# Side-chain substitutions in a nanobody against sigma-70

The target is RNA polymerase subunit sigma-70.

Target sequence: MQALPLTPLDPLAAVAPEVGHLQRLLDVYGPLLTDHQREACRLRLDEDWSYTELAETFGCTRSGAYDLIRRAFTQLEHYEQRLGHAAELARRDAVEAGLRGRLSRLSAGRV

Starting nanobody, numbered sequentially along the chain: QVQLVESGGGLVQPGRSLRLSCAASGYIISLLTMAWYRQAPGKQRELVASITPDGSTDYADSVKGRFTISRDNGKNTVYLQMNSLKPEDTAVYYCNVISRRYWGQGTQVTVSS

Folding the sequences together gives this model.
């Protein structure tokens, strides 16, 4: 009882993002996804499952599997936009704090 | 790393029972359709039983009424209870996620007549 679509939709092809890029995002942000999203991403990215295969194993429609993956990829990109920027700002603040500390020590230690 | 490990096979007399186990790591079996397959020497691998995320089960005609697939989501483990075993049930039994193309070593079940 296998239904094989003639022309399956593929969000990787439609969005044209690097598989390697999304795998890196999954490694970093996977814990922030739901278990369902993370499992779907692992199967799609790491094991190269088709949407038909995902639908069969999750017990959902092919459209549902496509939407699950598309939403998960969008979520991963959104996390990188927010947390990547936050991590950069934190690095800049740490450098400023370090510089401020050195300047303060130099001022206190002047003769 | 993902892994499915089958166990519980052995040599048994006709009419006896065995329970096979499939311990999963890296998969969340509550979200997946899990299945047991078997392959006898010289034959193609065949689907024996499946269980969907919502708990619906399906069985090959040759095992209906004798075999029961089940799972324990807390232990991330799938089971196959095999009752009234027959010599024709002799095979290597494999656990897998439905549609997955990689296979483990399986567990040998031999029913001696």
């Amino acid at each position: 009882m296998q239904a094989l679509p003639l022309t399956p939709l593929d969000p990787l092809a439609a969005v044209a993002p690097e598989v390697g890029h999304l795998q890196r995002l999954l490694d970093v942000y996977g814990p922030l996804l739901t278990d369902h999203q993370r499992e779907a991403c692992r199967l799609r990215l790491d094991e190269d499952w088709s949407y038909t295969e995902l639908a069969e194993t999750f017990g959902c429609t092919r459209s549902g599997a496509y939407d699950l993956i598309r939403r998960a990829f969008t979520q991963l990109e959104h996390y990188e936009q927010r947390l990547g920027h936050a991590a950069e700002l934190a690095r800049r603040d740490a450098v400023e704090a370090g510089l401020r500390g050195r300047l303060s020590r130099l001022s206190a230690g002047r003769v | 790393q993902v892994q499915l490990v089958e166990s519980g096979g052995g040599l048994v007399q006709p009419g006896r029972s065995l329970r096979l186990s499939c311990a999963a790591s890296g998969y969340i079996i509550s979200l997946l359709t899990m299945a047991w397959y078997r392959q006898a020497p010289g034959k193609q691998r065949e689907l024996v039983a499946s269980i969907t995320p919502d708990g619906s089960t399906d069985y090959a005609d040759s095992v209906k009424g004798r075999f029961t697939i089940s799972r324990d989501n807390g232990k991330n483990t799938v089971y196959l209870q095999m009752n009234s075993l027959k010599p024709e049930d002799t095979a290597v039994y494999y656990c897998n996620v439905i549609s997955r193309r990689y296979w483990g070593q399986g567990t040998q079940v031999t029913v001696s007549s």

All structures and binding outcomes described here come from computation, not from experiment.

## CDR1 and Ser99 of CDR3

Once the substitution of isoleucine 28 to methionine is introduced, the nanobody is predicted to become a weaker binder. In CDR1, Ile28 lies against the target's Asp35 and Glu39, and its backbone hydrogen-bonds to Glu39. The methionine design has no reliable bound structure, which suggests that a long, flexible side chain replaces a branched one poorly here. The starting sequence remains the current lead.

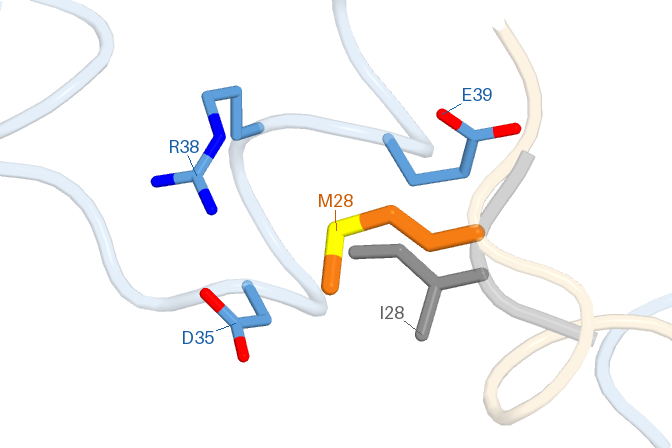
Isoleucine 28 to methionine, with the old side chain in gray, the new one in orange and target residues Asp35, Arg38 and Glu39 in blue. In every panel, a dashed line is a polar contact in that particular model; the description keeps to bonds found in a majority of the models.

Following the substitution of serine 99 to arginine, the modelled complex is less stable. Ser99, in CDR3, rests against the target's Trp49 and Glu53 and hydrogen-bonds to Glu56. Arginine would complement these acids in charge, yet the design cannot be placed with confidence, perhaps because the site lacks room.

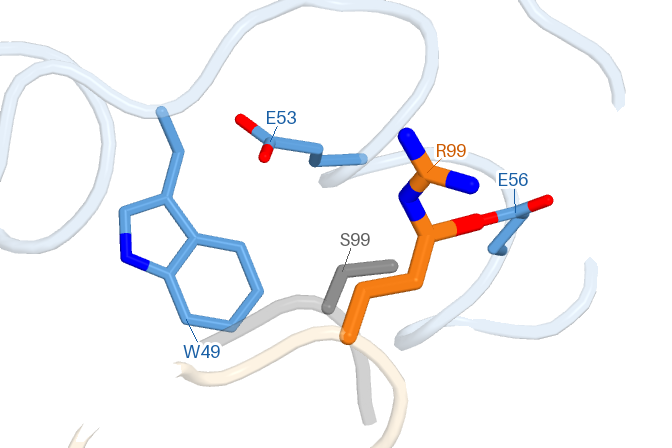
Serine 99 to arginine, beside target Trp49, Glu53 and Glu56.

Predicted binding, given leucine 31 to glutamate, drops. Leu31 of CDR1 contacts the target's Asp35 and His36, whereas no dependable arrangement emerges with glutamate. Repulsion from the nearby target carboxylates is a plausible cause.

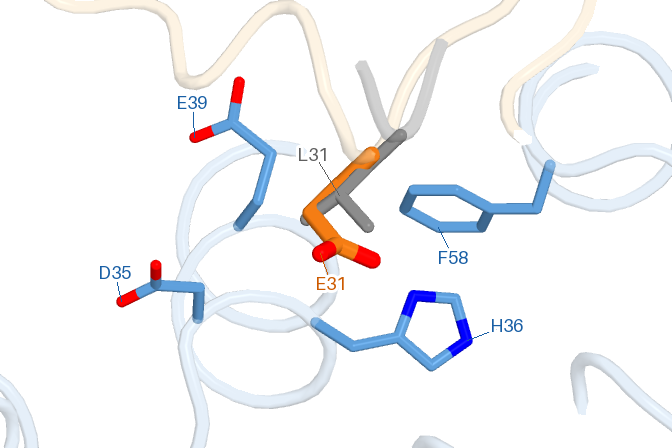
Leucine 31 to glutamate, near target Asp35, His36, Glu39 and Phe58.

Once threonine 33 is changed to arginine, the nanobody is expected to bind more weakly. Thr33 hydrogen-bonds to the target backbone at Glu56 and Thr57, and its own main chain pairs with that of Thr57. The arginine design finds no convincing orientation, possibly because so close an approach cannot accommodate a long, charged side chain.

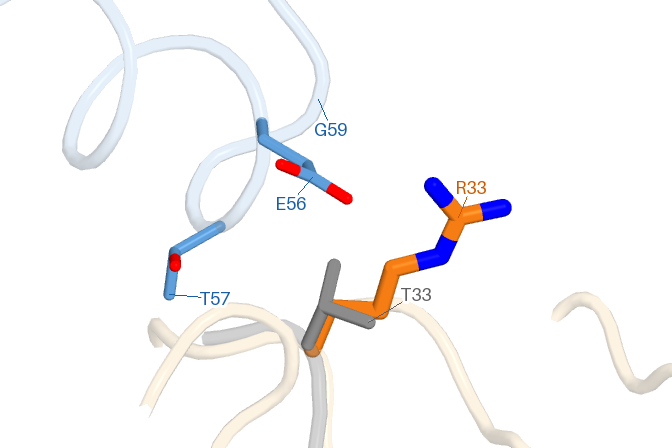
Threonine 33 to arginine, with target Glu56, Thr57 and Gly59.

Following the substitution of serine 99 to methionine, the computed complex is less stable, and the starting sequence is still the current lead. Methionine lacks the hydroxyl that bonds to target Glu56, and its placement is uncertain. Since a neutral and a charged replacement both lose ground, added length or the missing hydroxyl is a likelier explanation than charge.

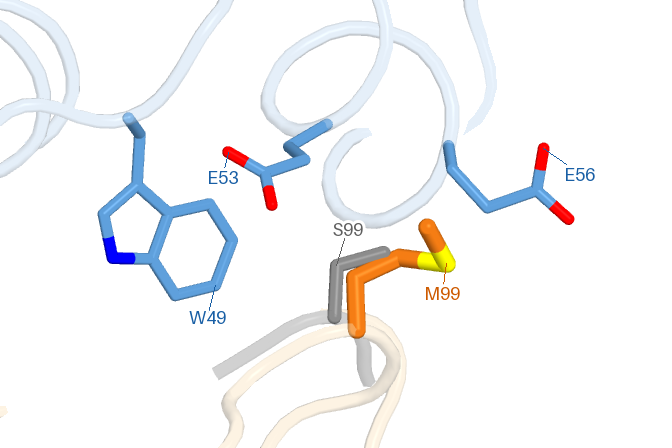
Serine 99 to methionine, beside target Trp49, Glu53 and Glu56.

Predicted binding, given isoleucine 28 to threonine, leucine 31 to proline, threonine 33 to isoleucine and isoleucine 98 to alanine together, rises. Thr28 keeps the backbone bond to target Glu39 but gives up the packing of isoleucine. Pro31 leaves target Asp35 and lies against His36, Glu39 and Phe58. Ile33 retains only the main-chain pairing among the former hydrogen bonds, and packs against target Thr57 and Gly59.

In CDR3, Ala98 merely grazes target Glu56 and Thr57, where isoleucine packed. The binder's Leu32, Val97 and Ser99 gain contact with target Thr57, while Ser99 loses its bond to Glu56 and Arg100 leaves target Trp49. No single substitution can be credited, and all four pass into the current lead.

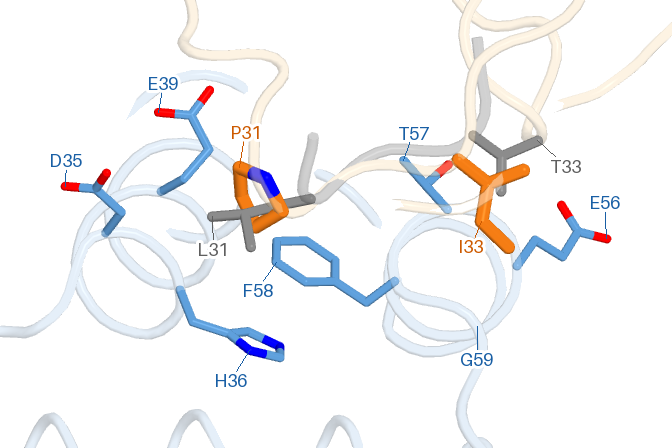
Leucine 31 to proline and threonine 33 to isoleucine, with target residues including His36, Glu39, Thr57 and Phe58.

## Arg101 and the middle of CDR1

Once arginine 101 is changed to glycine, the nanobody becomes a far weaker binder in the prediction. In the current lead, Arg101 of CDR3 forms a salt bridge with target Glu53, lies along Trp49 and hydrogen-bonds to the backbone of Glu47. Glycine has no side chain to do this work, and no trustworthy complex results.

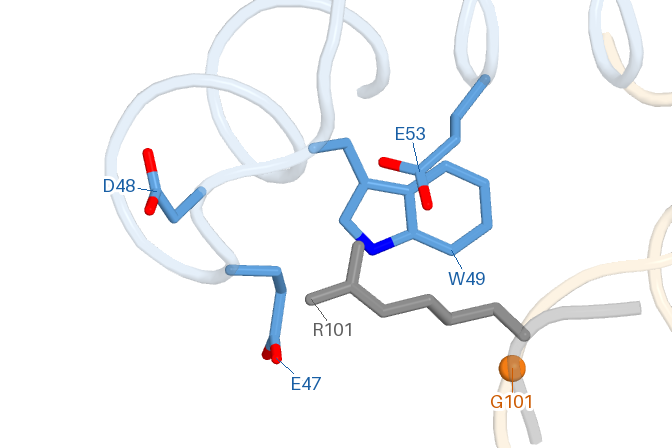
Arginine 101 to glycine, with target Glu47, Asp48, Trp49 and Glu53.

Following the substitution of arginine 101 to histidine, the modelled complex is much less stable, and its geometry is unresolved. Histidine could in principle stack on target Trp49, but it is shorter than arginine and mostly uncharged, so it probably cannot bridge the target's Glu47 and Glu53.

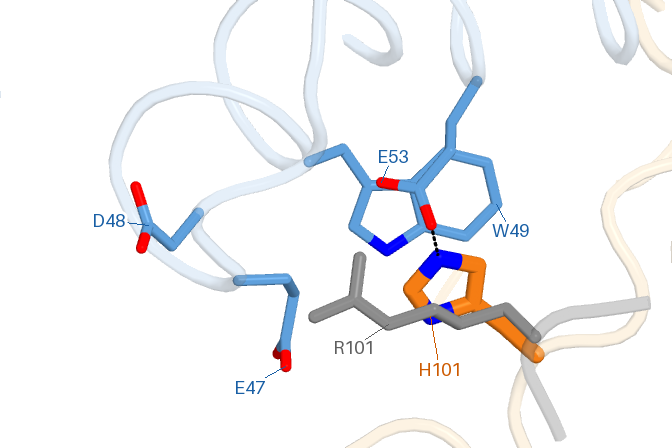
Arginine 101 to histidine, with target Glu47, Asp48, Trp49 and Glu53.

Computed binding, given proline 31 to valine, rises. Val31 keeps proline's contacts with target His36, Glu39 and Phe58 and adds Asp35, while the binder's Thr28 now packs against Glu39. A compact, branched hydrophobic residue appears to fit this site well. The binder's Leu32, Val97 and Ser99 lose contacts with target Thr57, but the design nevertheless becomes the current lead.

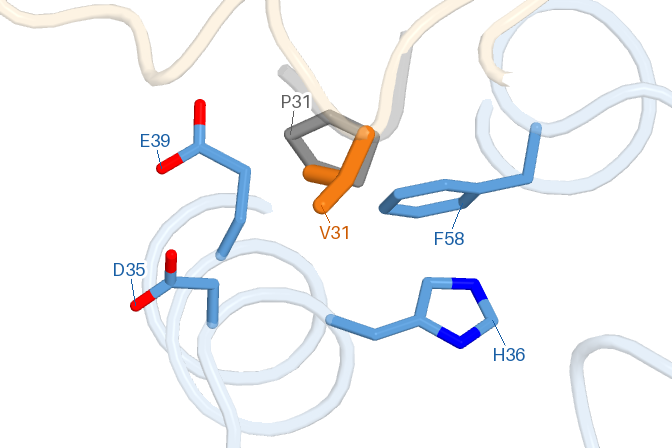
Proline 31 to valine, among target Asp35, His36, Glu39 and Phe58.

Once threonine 28 to isoleucine, valine 31 to leucine, leucine 32 to phenylalanine and proline 53 to alanine are introduced, the nanobody is predicted to bind more weakly. Ile28 only brushes target Glu39 and lacks the backbone bond to it. Leu31 keeps valine's partners, and Phe32 extends beyond target Phe58 to Glu39, Leu43 and Thr57. Binder position 53 makes no lasting contact in either form.

In CDR3, Ser99 trades its packing on target Trp49 for hydrogen bonds to Thr57, and Tyr102 gains a bond to Trp49. The loss at target Glu39 may outweigh these additions, although the substitutions cannot be separated. None is retained.

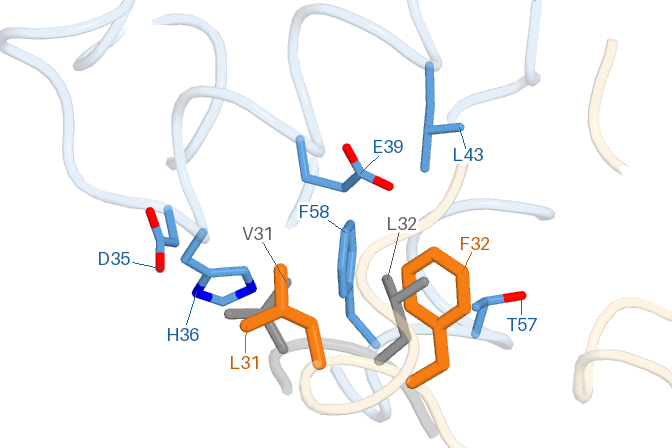
Valine 31 to leucine and leucine 32 to phenylalanine, with target residues including Glu39, Leu43, Thr57 and Phe58.

Following the substitution of arginine 101 to aspartate, the predicted complex is far less stable and has no well-defined arrangement. In the model of the current lead, Arg101 only skims target Glu53, so its contacts do not explain so large a loss. Bringing a negative charge toward an acidic surface may contribute.

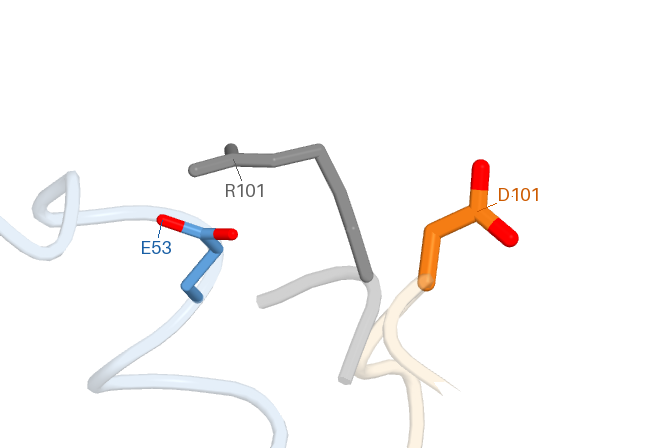
Arginine 101 to aspartate, near target Glu53.

## The start of CDR1

Modelled binding, given glycine 26 to tryptophan, rises. Gly26 offers only a backbone hydrogen bond to target Arg42; Trp26 preserves it and packs against Arg42, Leu43 and Glu47. The indole probably helps by covering the leucine and the aliphatic parts of its charged neighbours. The binder's Leu32, Val97 and Ser99 also regain contact with target Thr57, although Val97 leaves Trp49. Trp26 joins the current lead.

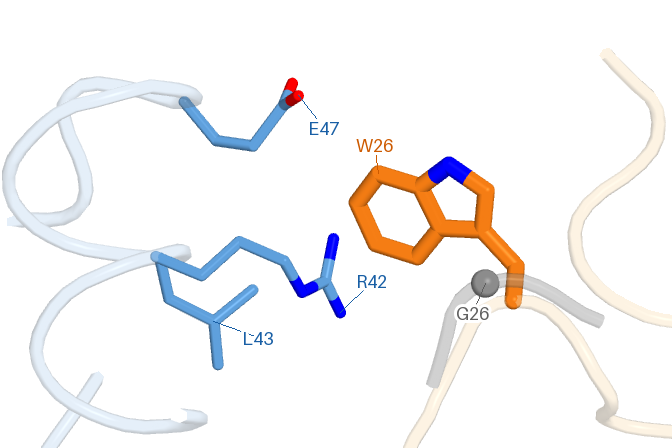
Glycine 26 to tryptophan, with target Arg42, Leu43 and Glu47.

Once serine 30 is changed to asparagine, the nanobody is expected to be a weaker binder. Ser30 scarcely reaches target Asp35, whereas Asn30 hydrogen-bonds to it, and the binder's Tyr27 and Val97 gain packing on target Leu43 and Trp49, respectively. However, Trp26 no longer packs against target Arg42 and Leu43. The new bond seems to come at the expense of a more valuable contact, and Ser30 stays.

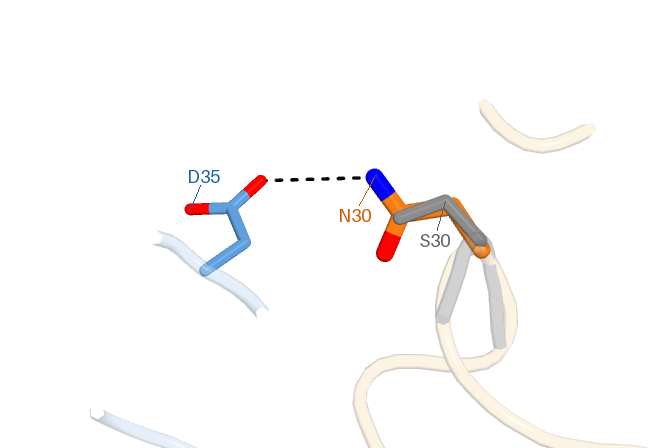
Serine 30 to asparagine, beside target Asp35.

Following tryptophan 26 to tyrosine, threonine 28 to asparagine, isoleucine 33 to valine and arginine 101 to phenylalanine, the computed complex is much less stable. The design alters residues across the interface, including Thr28, whose side chain in the current lead also hydrogen-bonds to target Glu39, and no credible bound structure remains. Earlier designs suggest that removing Arg101 could suffice, so the other substitutions cannot be judged individually.

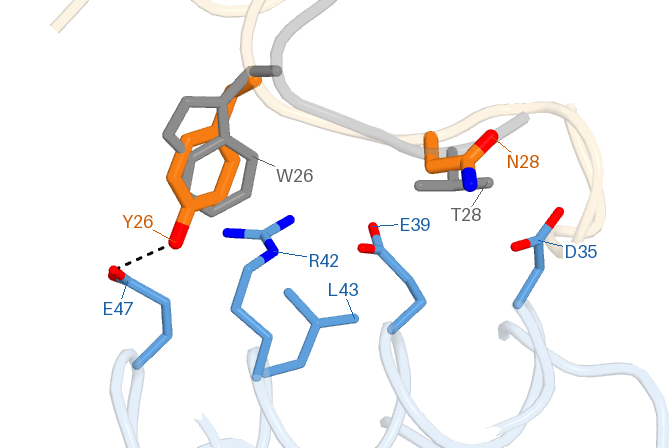
Tryptophan 26 to tyrosine and threonine 28 to asparagine, with target Asp35, Glu39, Arg42, Leu43 and Glu47.

Predicted binding, given tyrosine 27 to tryptophan, drops. Tyr27 leans on the target's Trp49, and Trp27 keeps that contact while also reaching Leu43. The contacts do not account for the decline, and the current lead keeps its tyrosine.

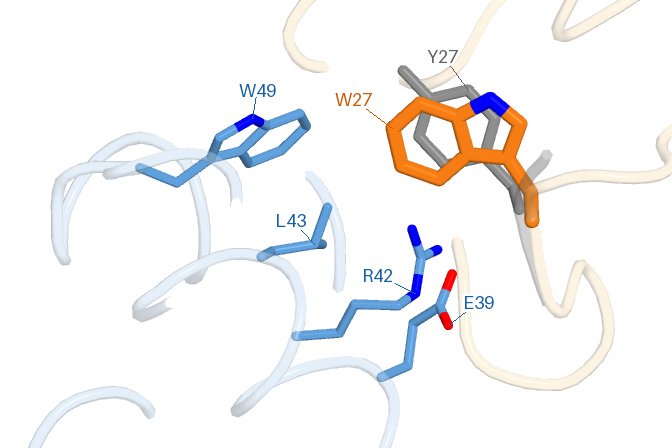
Tyrosine 27 to tryptophan, near target Glu39, Arg42, Leu43 and Trp49.

## CDR1 and CDR3 together

Once tryptophan 26 to glycine, valine 31 to leucine, leucine 32 to phenylalanine and arginine 101 to lysine are introduced, the nanobody is predicted to become a far weaker binder. Its position on the target is uncertain. The design removes the ring covering target Arg42 and Leu43 and enlarges residues that meet Phe58. Lysine keeps arginine's charge but lacks its flat, hydrogen-bonding guanidinium group; whether lysine alone would be tolerated remains open.

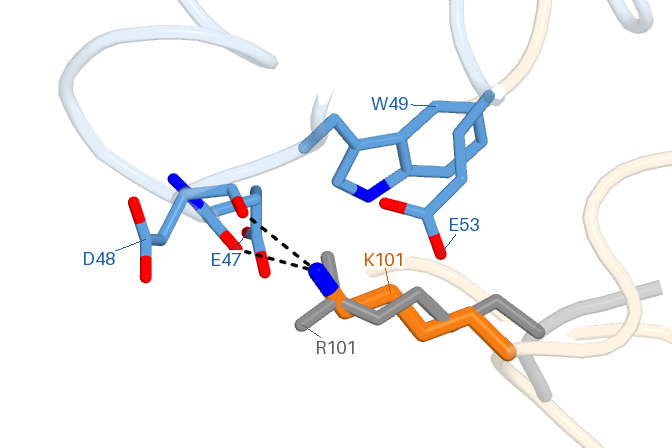
Arginine 101 to lysine, with target Glu47, Asp48, Trp49 and Glu53.

Following isoleucine 33 to valine, serine 99 to lysine, arginine 101 to asparagine and tyrosine 102 to methionine, the modelled complex is far less stable. Val33 still pairs with target Thr57 but no longer reaches Phe58 or Gly59. Lys99 rests on target Glu56, giving up serine's contacts with Trp49, Glu53 and Thr57. Asn101 and Met102 make no persistent contact, so the arginine's interactions and the tyrosine's bond to target Glu47 disappear, and Thr28 also leaves target Asp35. The binder's Arg100 takes up packing on Trp49 and a salt bridge with Glu53 of the target, which is apparently not enough to compensate.

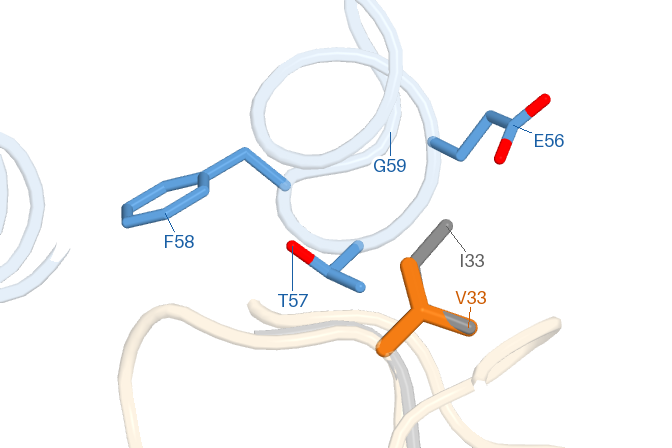
Isoleucine 33 to valine, with target Glu56, Thr57, Phe58 and Gly59.

## The interface as a whole

The best design carries glycine 26 to tryptophan, isoleucine 28 to threonine, leucine 31 to valine, threonine 33 to isoleucine and isoleucine 98 to alanine. It is predicted to bind far better than the starting nanobody, although confidence in its interface is only moderate.

Its sequence is: QVQLVESGGGLVQPGRSLRLSCAASWYTISVLIMAWYRQAPGKQRELVASITPDGSTDYADSVKGRFTISRDNGKNTVYLQMNSLKPEDTAVYYCNVASRRYWGQGTQVTVSS

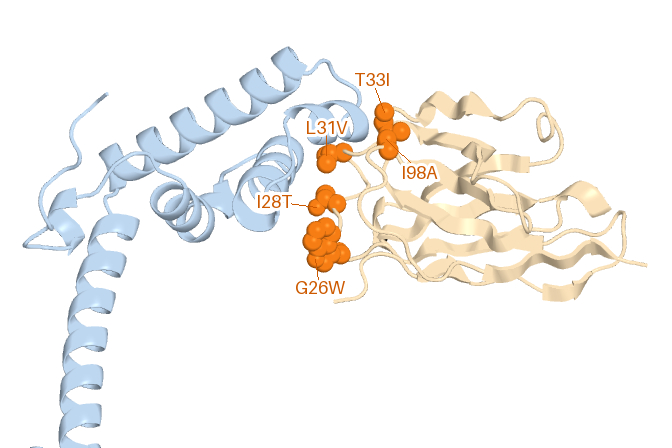
The final complex, with the target in pale blue, the binder in pale orange and the side chains that differ from the start as orange spheres.

In CDR1, the predictions favor uncharged side chains that pack closely while backbone hydrogen bonds stay intact. The clearest evidence supports tryptophan at binder position 26, over target Arg42, Leu43 and Glu47, and valine at 31, between the helix bearing target Asp35 and Glu39 and the ring of Phe58. Threonine at 28 and isoleucine at 33 hold target Glu39 and Thr57, respectively, though their benefit is seen only within a group of substitutions. Tyr27 and Ser30 are preferred to the larger replacements tried.

In CDR3, the predictions favor a small serine at 99 and, above all, arginine at 101, whose length and charge suit the target's Glu47, Trp49 and Glu53. Every design that replaces this arginine fares far worse. The predictions also disfavor acidic residues at 31 and 101, long side chains at 28, 33 and 99, and new contacts gained at the cost of the packing of Trp26.